# Side-chain edits in a minibinder against an ArsR-type protein

The target is an HTH arsR-type domain-containing protein from Thermodesulfobacteriales.

Target sequence: MKWSKEAWRKVAVVEHRILRALEEGPKSVPELAEALKLSPEEVLLAVSGLLRSKKIEPQPKSRRERFFRYGLKETSEKVRGLEK

Starting binder: SIEELLEFMEELEGMDPDEVTAALPKLLKVVKKIKPSKKKKKIIKKIIKFLKKQKKKFKNKNETLVHILNAHIEMFEYFLEKLN

Predicted starting complex, target first:
């Protein structure tokens, strides 16, 4: 069965879409699902992959927020090279 | 079956972080297929309890896995809320 290979390719596409969406600022799984018109389950799988590859990180969560928001981890690379 | 799912979760307690991470999407897919019922609510509650146990086990040992577990716990709590 080819489902695992096709699922893996689809996850990588979703991961790239998530990274682009996060360029606007941190977003939660439901926010990403709405922005990308994907199910929360699809987003969660891709977010898990991005966390494993260290491309995103959870932001501090206030008590009013139910879901963690995720931001791009490479943002600090821009700061390191350009300003103090 | 539900019994097979519960046995699978017990097996997960002995698994390393990579195996737990790979199993999480499978849990999500299985739960999504279960018809709304009191039985489904009980299963989701057991899954949440299991994930919180795994989170405690890997706290201070695998930060990335803890973040992935948090994302899944939030999603399952949301599913449980929708069933109420």
């Amino acid at each position: 069965m080819k489902w695992s290979k096709e699922a893996w390719r689809k996850v990588a596409v979703v991961e790239h879409r998530i990274l682009r969406a996060l360029e606007e600022g941190p977003k939660s799984v439901p926010e990403l699902a709405e922005a990308l018109k994907l199910s929360p389950e699809e987003v969660l799988l891709a977010v898990s992959g991005l966390l494993r590859s260290k491309k995103i990180e959870p932001q501090p969560k206030s008590r009013r927020e139910r879901f963690f928001r995720y931001g791009l981890k490479e943002t600090s690379e821009k700061v390191r090279g350009l300003e103090k | 079956s539900i019994e097979e799912l519960l046995e699978f979760m017990e097996e997960l307690e002995g698994m390393d972080p990579d195996e737990v991470t790979a199993a999480l999407p499978k849990l999500l897919k299985v739960v999504k297929k279960i018809k709304p019922s009191k039985k489904k609510k009980k299963i989701i509650k057991k899954i949440i309890k299991f994930l919180k146990k795994q989170k405690k086990k890997f706290k201070n040992k695998n930060e990335t896995l803890v973040h992935i577990l948090n994302a899944h716990i939030e999603m399952f709590e949301y599913f449980l809320e929708k069933l109420n």

All structures and outcomes described here are computed predictions, and none has been confirmed by experiment.

## Along helix 4

The first design puts aspartate in place of Glu81, in the binder's helix 4, and predicted binding is essentially unchanged. Both acids form a salt bridge with Arg66 in a target loop, so the shorter side chain appears to reach well enough. The starting binder remains the running best.

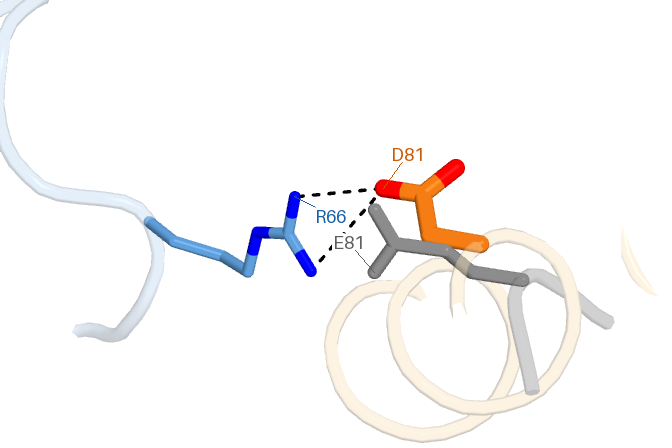
Aspartate in place of Glu81 beside target Arg66, with the old side chain gray, the new one orange and the target's residues blue. Dashes in these pictures mark polar contacts in a single prediction; some don't hold up in repeat predictions, and the text doesn't count them.

With glycine in place of Ala71 and asparagine in place of Glu81, the predicted effect is neutral. Binder position 71 only grazes target Leu44 and Tyr70, with or without its methyl group. Uncharged Asn81 gives up the salt bridge to target Arg66, which suggests that this pairing contributes little. Neither edit is kept.

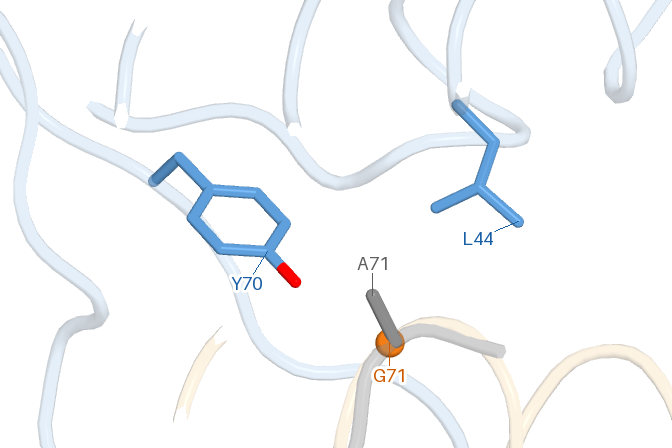
Glycine in place of Ala71, near target Leu44 and Tyr70.

Tyrosine in place of Thr64 also performs on a par with the running best in silico. The threonine rests against Leu51 and Arg52 on a target helix, whereas the larger ring meets only Arg52. Its bulk finds no new partner, and threonine stays.

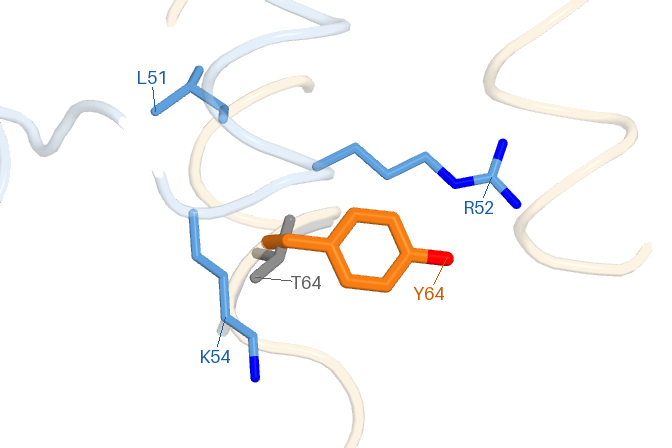
Tyrosine in place of Thr64, with target Leu51, Arg52 and Lys54.

## Helix 2 and the target's amino terminus

Phenylalanine in place of Lys29, in helix 2, is predicted to improve binding. The lysine has no stable partner, while the ring lies against target Met1, plausibly burying nonpolar surface. Elsewhere, binder Met75 gains target Pro30, and binder Thr64 loses its packing against target Leu51. This design becomes the running best.

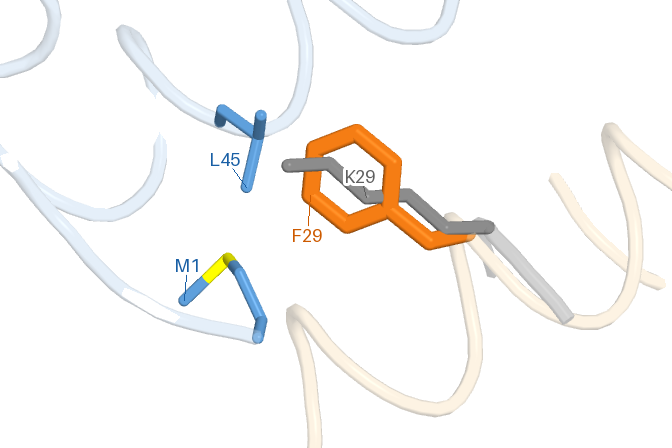
Phenylalanine in place of Lys29, with target Met1 and Leu45.

Predicted binding is weaker with leucine in place of Pro25, and the edit is dropped. Leucine retains the proline's contact with target Leu45 and adds target Trp3, which binder Phe29 now also reaches, but binder Met75 loses target Pro30. Proline may shape helix 2 in a way that matters more than the added contacts.

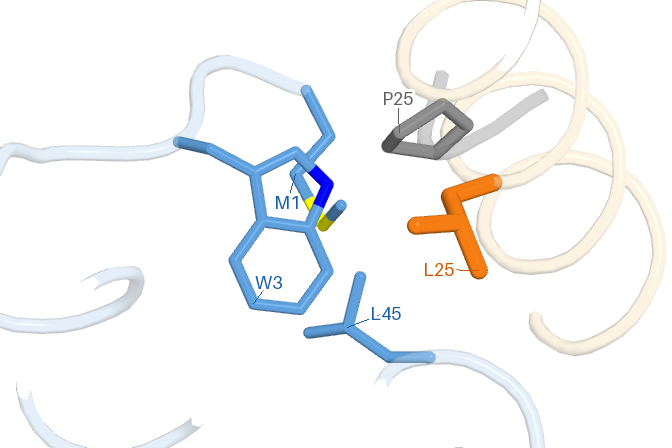
Leucine in place of Pro25, with target Met1, Trp3 and Leu45.

## Around target Leu44 and Ser48

A design with methionine in place of Lys26 and isoleucine in place of His72 underperforms in silico. In helix 2, Met26 meets target Trp3 and Leu45, where lysine had no lasting contact, and binder Phe29 gains target Glu41 and Glu42. In helix 4, Ile72 touches target Leu44 as histidine did. These contacts do not explain the decline, and both edits are discarded.

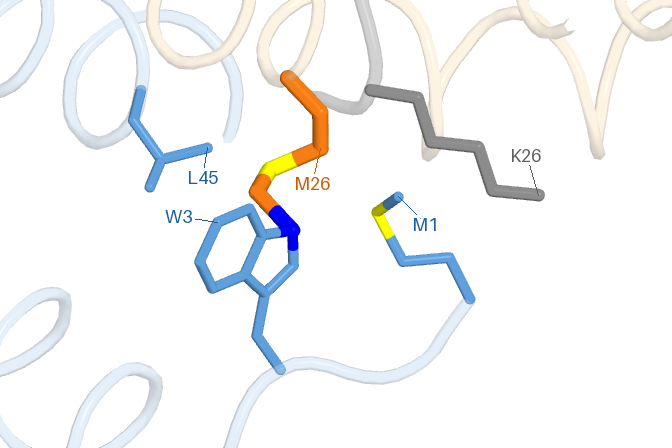
Methionine in place of Lys26, with target Met1, Trp3 and Leu45.

Glutamine in place of His72 is predicted to impair binding. It keeps the contact with target Leu44 and adds a hydrogen bond to target Ser48, while binder Thr21, Pro25 and Lys26 gain interactions with target Arg52, Leu44 and Trp8, respectively. Perhaps a flexible amide fills this site less well than a flat ring. Histidine is retained.

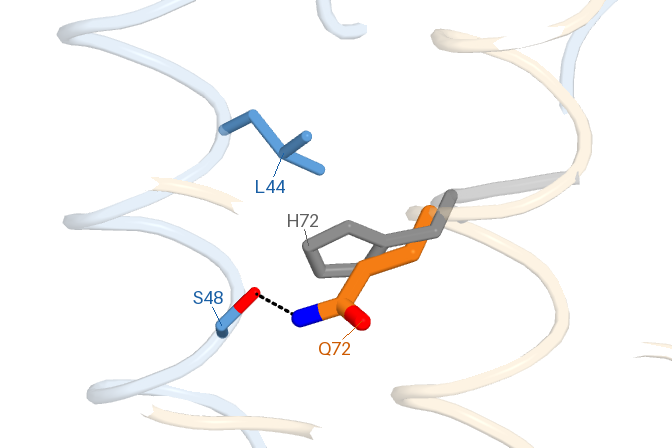
Glutamine in place of His72, beside target Leu44 and Ser48.

For valine in place of His72, the predicted effect is again negative. The short, branched side chain only brushes target Leu44. Binder Met75 loses target Pro30, although binder Phe29 gains target Trp3. Hydrophobicity without suitable reach and shape seems insufficient here, and the running best stands.

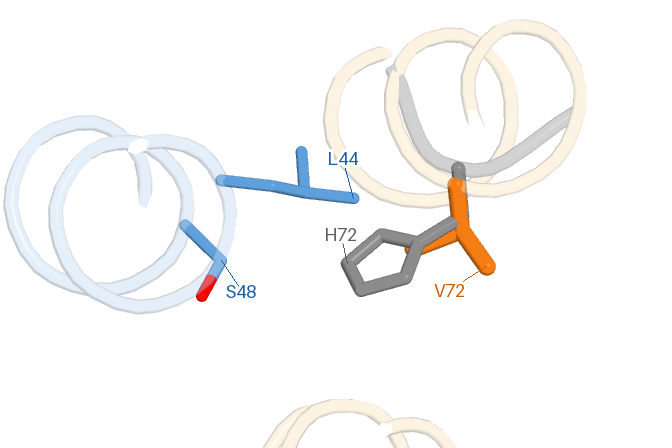
Valine in place of His72, beside target Leu44 and Ser48.

Combining tyrosine in place of His67 with arginine in place of His72 makes predicted binding far weaker. Beforehand, binder His67 lies against target Leu51 and Pro58, and His72 against target Leu44. The edited binder cannot be placed reliably, so its contacts are unknown and neither edit can be singled out. Both are dropped.

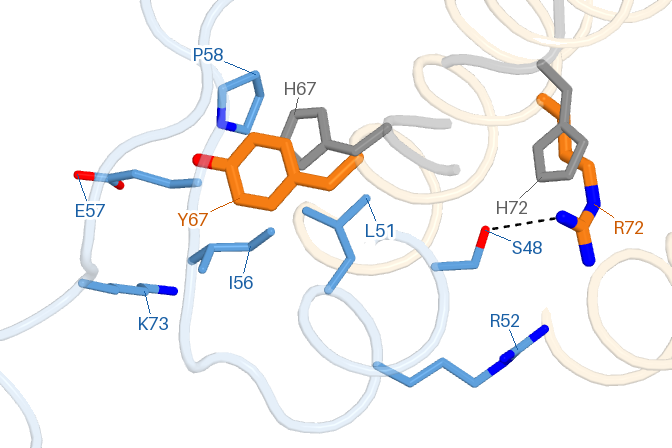
Tyrosine in place of His67 and arginine in place of His72, with target residues including Ser48, Leu51, Arg52 and Pro58.

## The target surface from Glu41 to Pro58

Glutamine in place of Lys32, in helix 2, is predicted to boost binding. The lysine forms a salt bridge with target Glu41 in the starting complex but has no persistent contact in the running best. Glutamine settles against Glu41, suggesting that fit matters more here than opposite charge. Binder Phe29 gains target Trp3, while binder Ile68 loses target Ser48. The running best now carries Phe29 and Gln32.

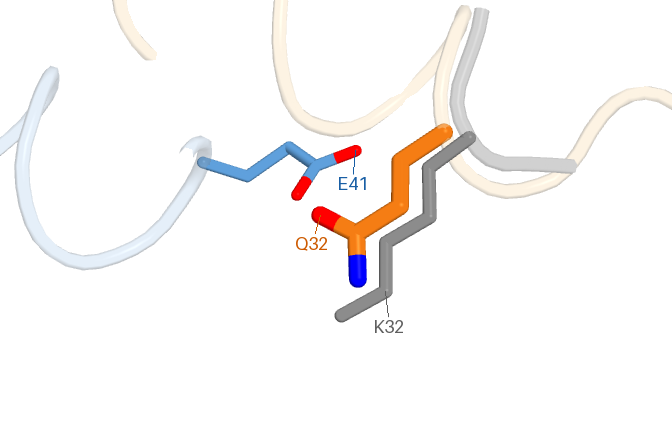
Glutamine in place of Lys32, beside target Glu41.

Tyrosine in place of Leu28, together with tryptophan in place of Thr64, is predicted to diminish binding. In helix 2, Leu28 contacts target Glu41, Leu44 and Leu45, but tyrosine keeps only Glu41. Trp64 leans on target Arg52, which threonine now merely skims. Despite gains elsewhere, including a salt bridge from binder Asp18 to that arginine, binder Met75 and Phe79 lose target Pro30 and Pro40, respectively. Lost nonpolar packing may account for the result, and the pair is set aside.

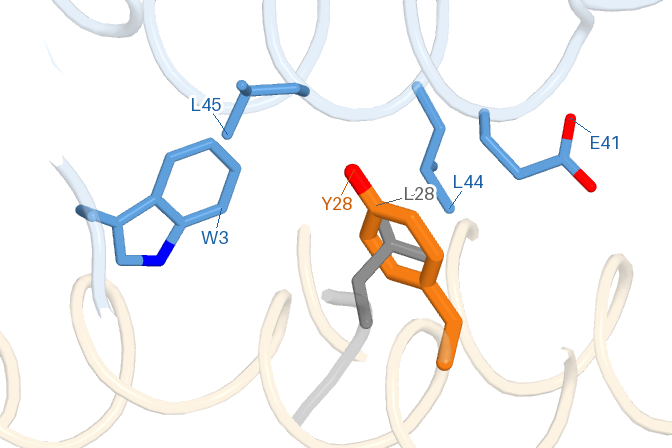
Tyrosine in place of Leu28, with target Trp3, Glu41, Leu44 and Leu45.

Arginine in place of His67 leaves predicted binding about level. This helix 4 side chain gives up target Leu51, hydrogen-bonds to the backbone of target Pro58, and lies along target Pro58, Pro60 and Phe68. Helix 2 meanwhile trades some of its contacts for others. Gains and losses appear to cancel, and the edit is not adopted.

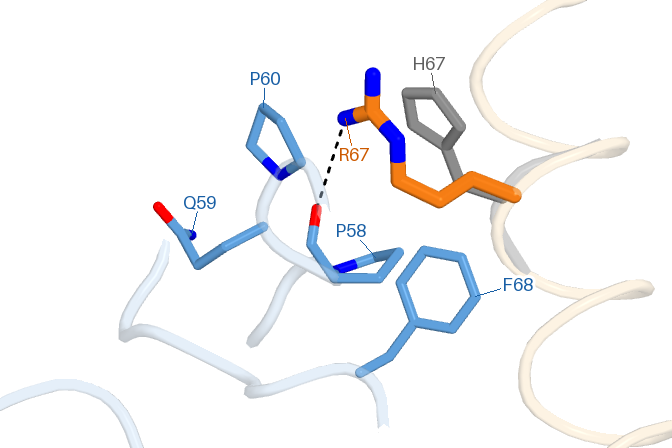
Arginine in place of His67, with the old binder laid onto the new pose beside target Pro58, Gln59, Pro60 and Phe68.

## The target loop around Phe67

With isoleucine in place of Tyr78, in helix 4, the design underperforms severely in silico. Either residue contacts target Phe67, but binder Met75 loses target Val29, Pro30 and Phe67 while gaining Pro40. The aromatic ring may support the neighboring methionine's packing. New contacts from binder Gln32 and Ile68 evidently do not compensate, and tyrosine stays.

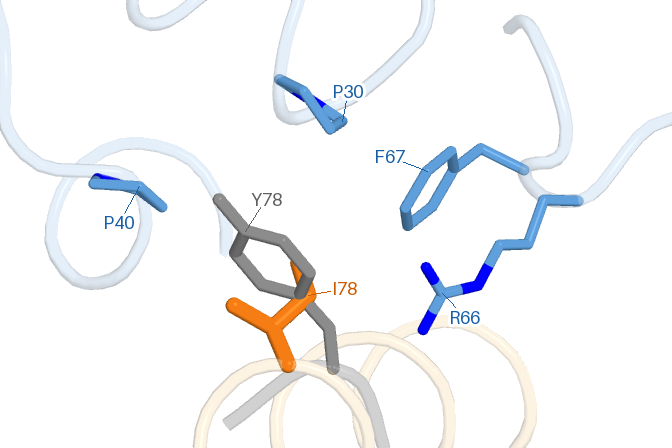
Isoleucine in place of Tyr78, with target Pro30, Pro40, Arg66 and Phe67.

Histidine in place of Glu74 and aspartate in place of Tyr78 together have a negative predicted effect. His74 still contacts target Phe67 and Phe68, but its hydrogen bond goes to the backbone of target Arg66 instead of Phe68. Asp78 keeps target Phe67 and adds a salt bridge to that arginine. Binder Asn70, Met75 and Phe79 all lose packing, which may outweigh the polar gains. Neither edit is carried forward.

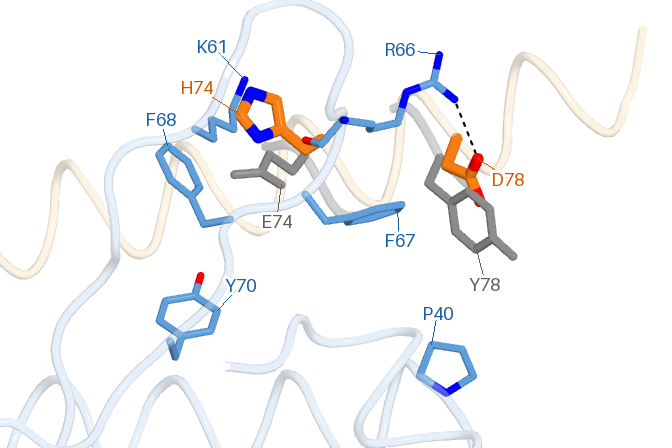
Histidine in place of Glu74 and aspartate in place of Tyr78, with target residues including Lys61, Arg66, Phe67 and Phe68.

Predicted binding is much weaker with methionine in place of His72 and tryptophan in place of Glu74. In the running best, His72 meets target Leu44, and Glu74 lies against the target's Phe67 and Phe68, hydrogen-bonding to the latter's backbone. No dependable arrangement emerges for the new complex, so the cause is unresolved and the design is discarded.

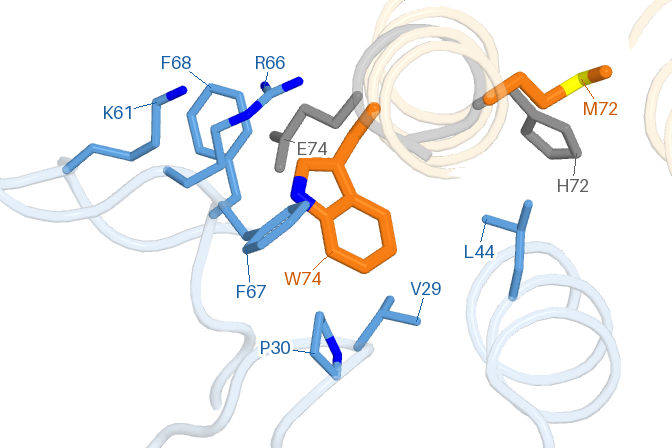
Tryptophan in place of Glu74 and methionine in place of His72, laid onto the earlier design's pose near target Leu44, Lys61, Phe67 and Phe68.

## Binder helices 2 and 4 across the target face

Aspartate in place of Thr21, in helix 2, makes no appreciable difference to predicted binding. Packing against target Arg52 gives way to a salt bridge, and binder Ile68 regains target Ser48. The cost of stripping water from the charges may offset their attraction. The running best is unchanged.

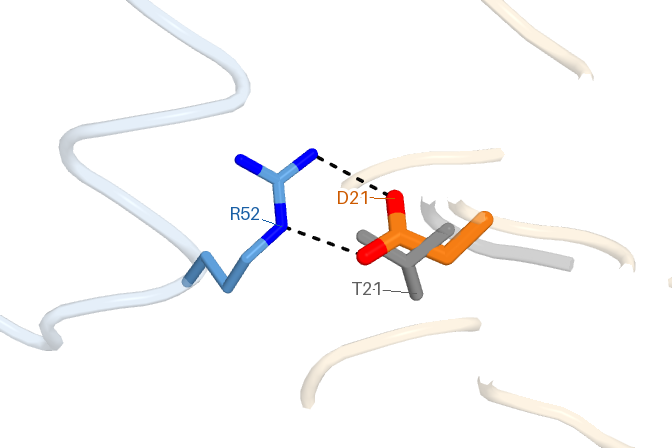
Aspartate in place of Thr21, beside target Arg52.

The predicted effect of serine in place of His67 is likewise neutral. The small side chain keeps target Pro58 and loses target Leu51. Since arginine is also tolerated, this position's contact with Leu51 seems dispensable. Histidine remains.

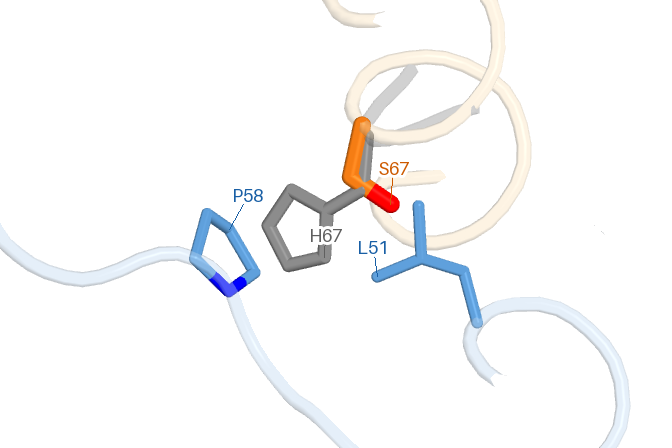
Serine in place of His67, with target Leu51 and Pro58.

A design pairing aspartate in place of Thr21 with phenylalanine in place of His72 outperforms the running best in silico. Asp21 both rests against target Arg52 and forms a salt bridge with it, while Phe72 keeps target Leu44 and extends to Ser48. Because the aspartate alone is neutral, the gain probably comes from phenylalanine, whose ring is flat like histidine's but larger and less polar. Both edits are carried forward.

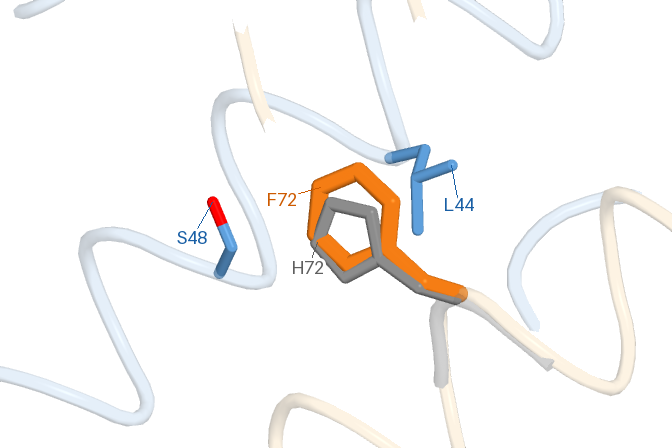
Phenylalanine in place of His72, beside target Leu44 and Ser48.

Valine in place of Phe79, with aspartate in place of Glu81, is predicted to impair binding greatly. The helix 4 ring covers target Pro40 and Glu41, whereas valine finds no stable partner. Binder Leu28 loses target Leu44, and binder Met75 exchanges target Val29 and Pro30 for Pro40. Asp81 keeps the salt bridge to target Arg66 and is neutral in the starting binder, so the missing ring is the likelier cause. The edits are not kept.

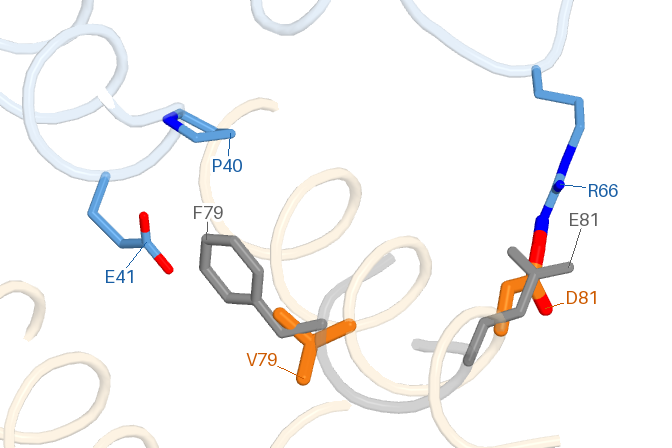
Valine in place of Phe79 and aspartate in place of Glu81, with target Pro40, Glu41 and Arg66.

## The interface as a whole

The best design overall carries Asp21, Phe29, Gln32 and Phe72. Its predicted binding is far stronger than the starting binder's, and its interface is modelled with confidence.

Final binder: SIEELLEFMEELEGMDPDEVDAALPKLLFVVQKIKPSKKKKKIIKKIIKFLKKQKKKFKNKNETLVHILNAFIEMFEYFLEKLN

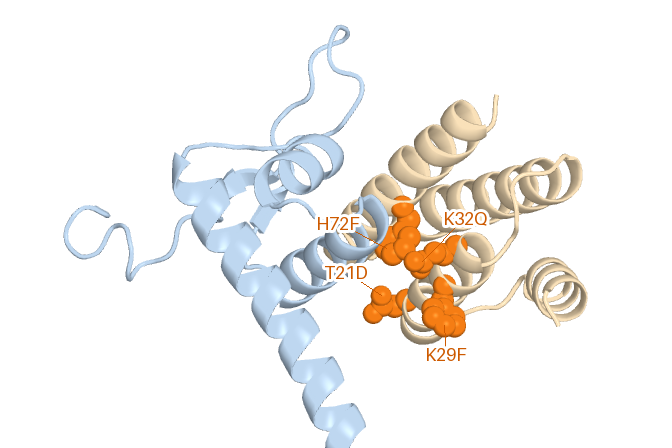
The whole final complex, with the target pale blue, the binder pale orange and the side chains that differ from the start as orange spheres.

The predictions favor a binder whose helix 4 presents aromatic rings: Phe72 against target Leu44 and Ser48, Tyr78 against target Phe67, and Phe79 against target Pro40 and Glu41. Among them, binder Met75 covers target Val29, Pro30, Leu44 and Phe67, and its packing is disturbed in several designs with weaker predicted binding. Binder Glu74, which pairs with target Lys61 and hydrogen-bonds to the backbone of target Phe68, also seems worth preserving, although it is never edited alone.

On helix 2, the predictions favor keeping Pro25 against target Leu45 and, less certainly, Leu28 against target Glu41 and Leu44. Phenylalanine at 29 and glutamine at 32 are preferred to lysine, though neither holds a steady contact in the final model. Binder positions 21, 64, 67 and 81 are more permissive.

The edits to avoid appear to be those that put non-aromatic side chains at binder positions 72, 78 or 79, or that trade nonpolar packing for extra hydrogen bonds and salt bridges. In these predictions, the target favors well-fitted rings and hydrophobic side chains over added polar contacts.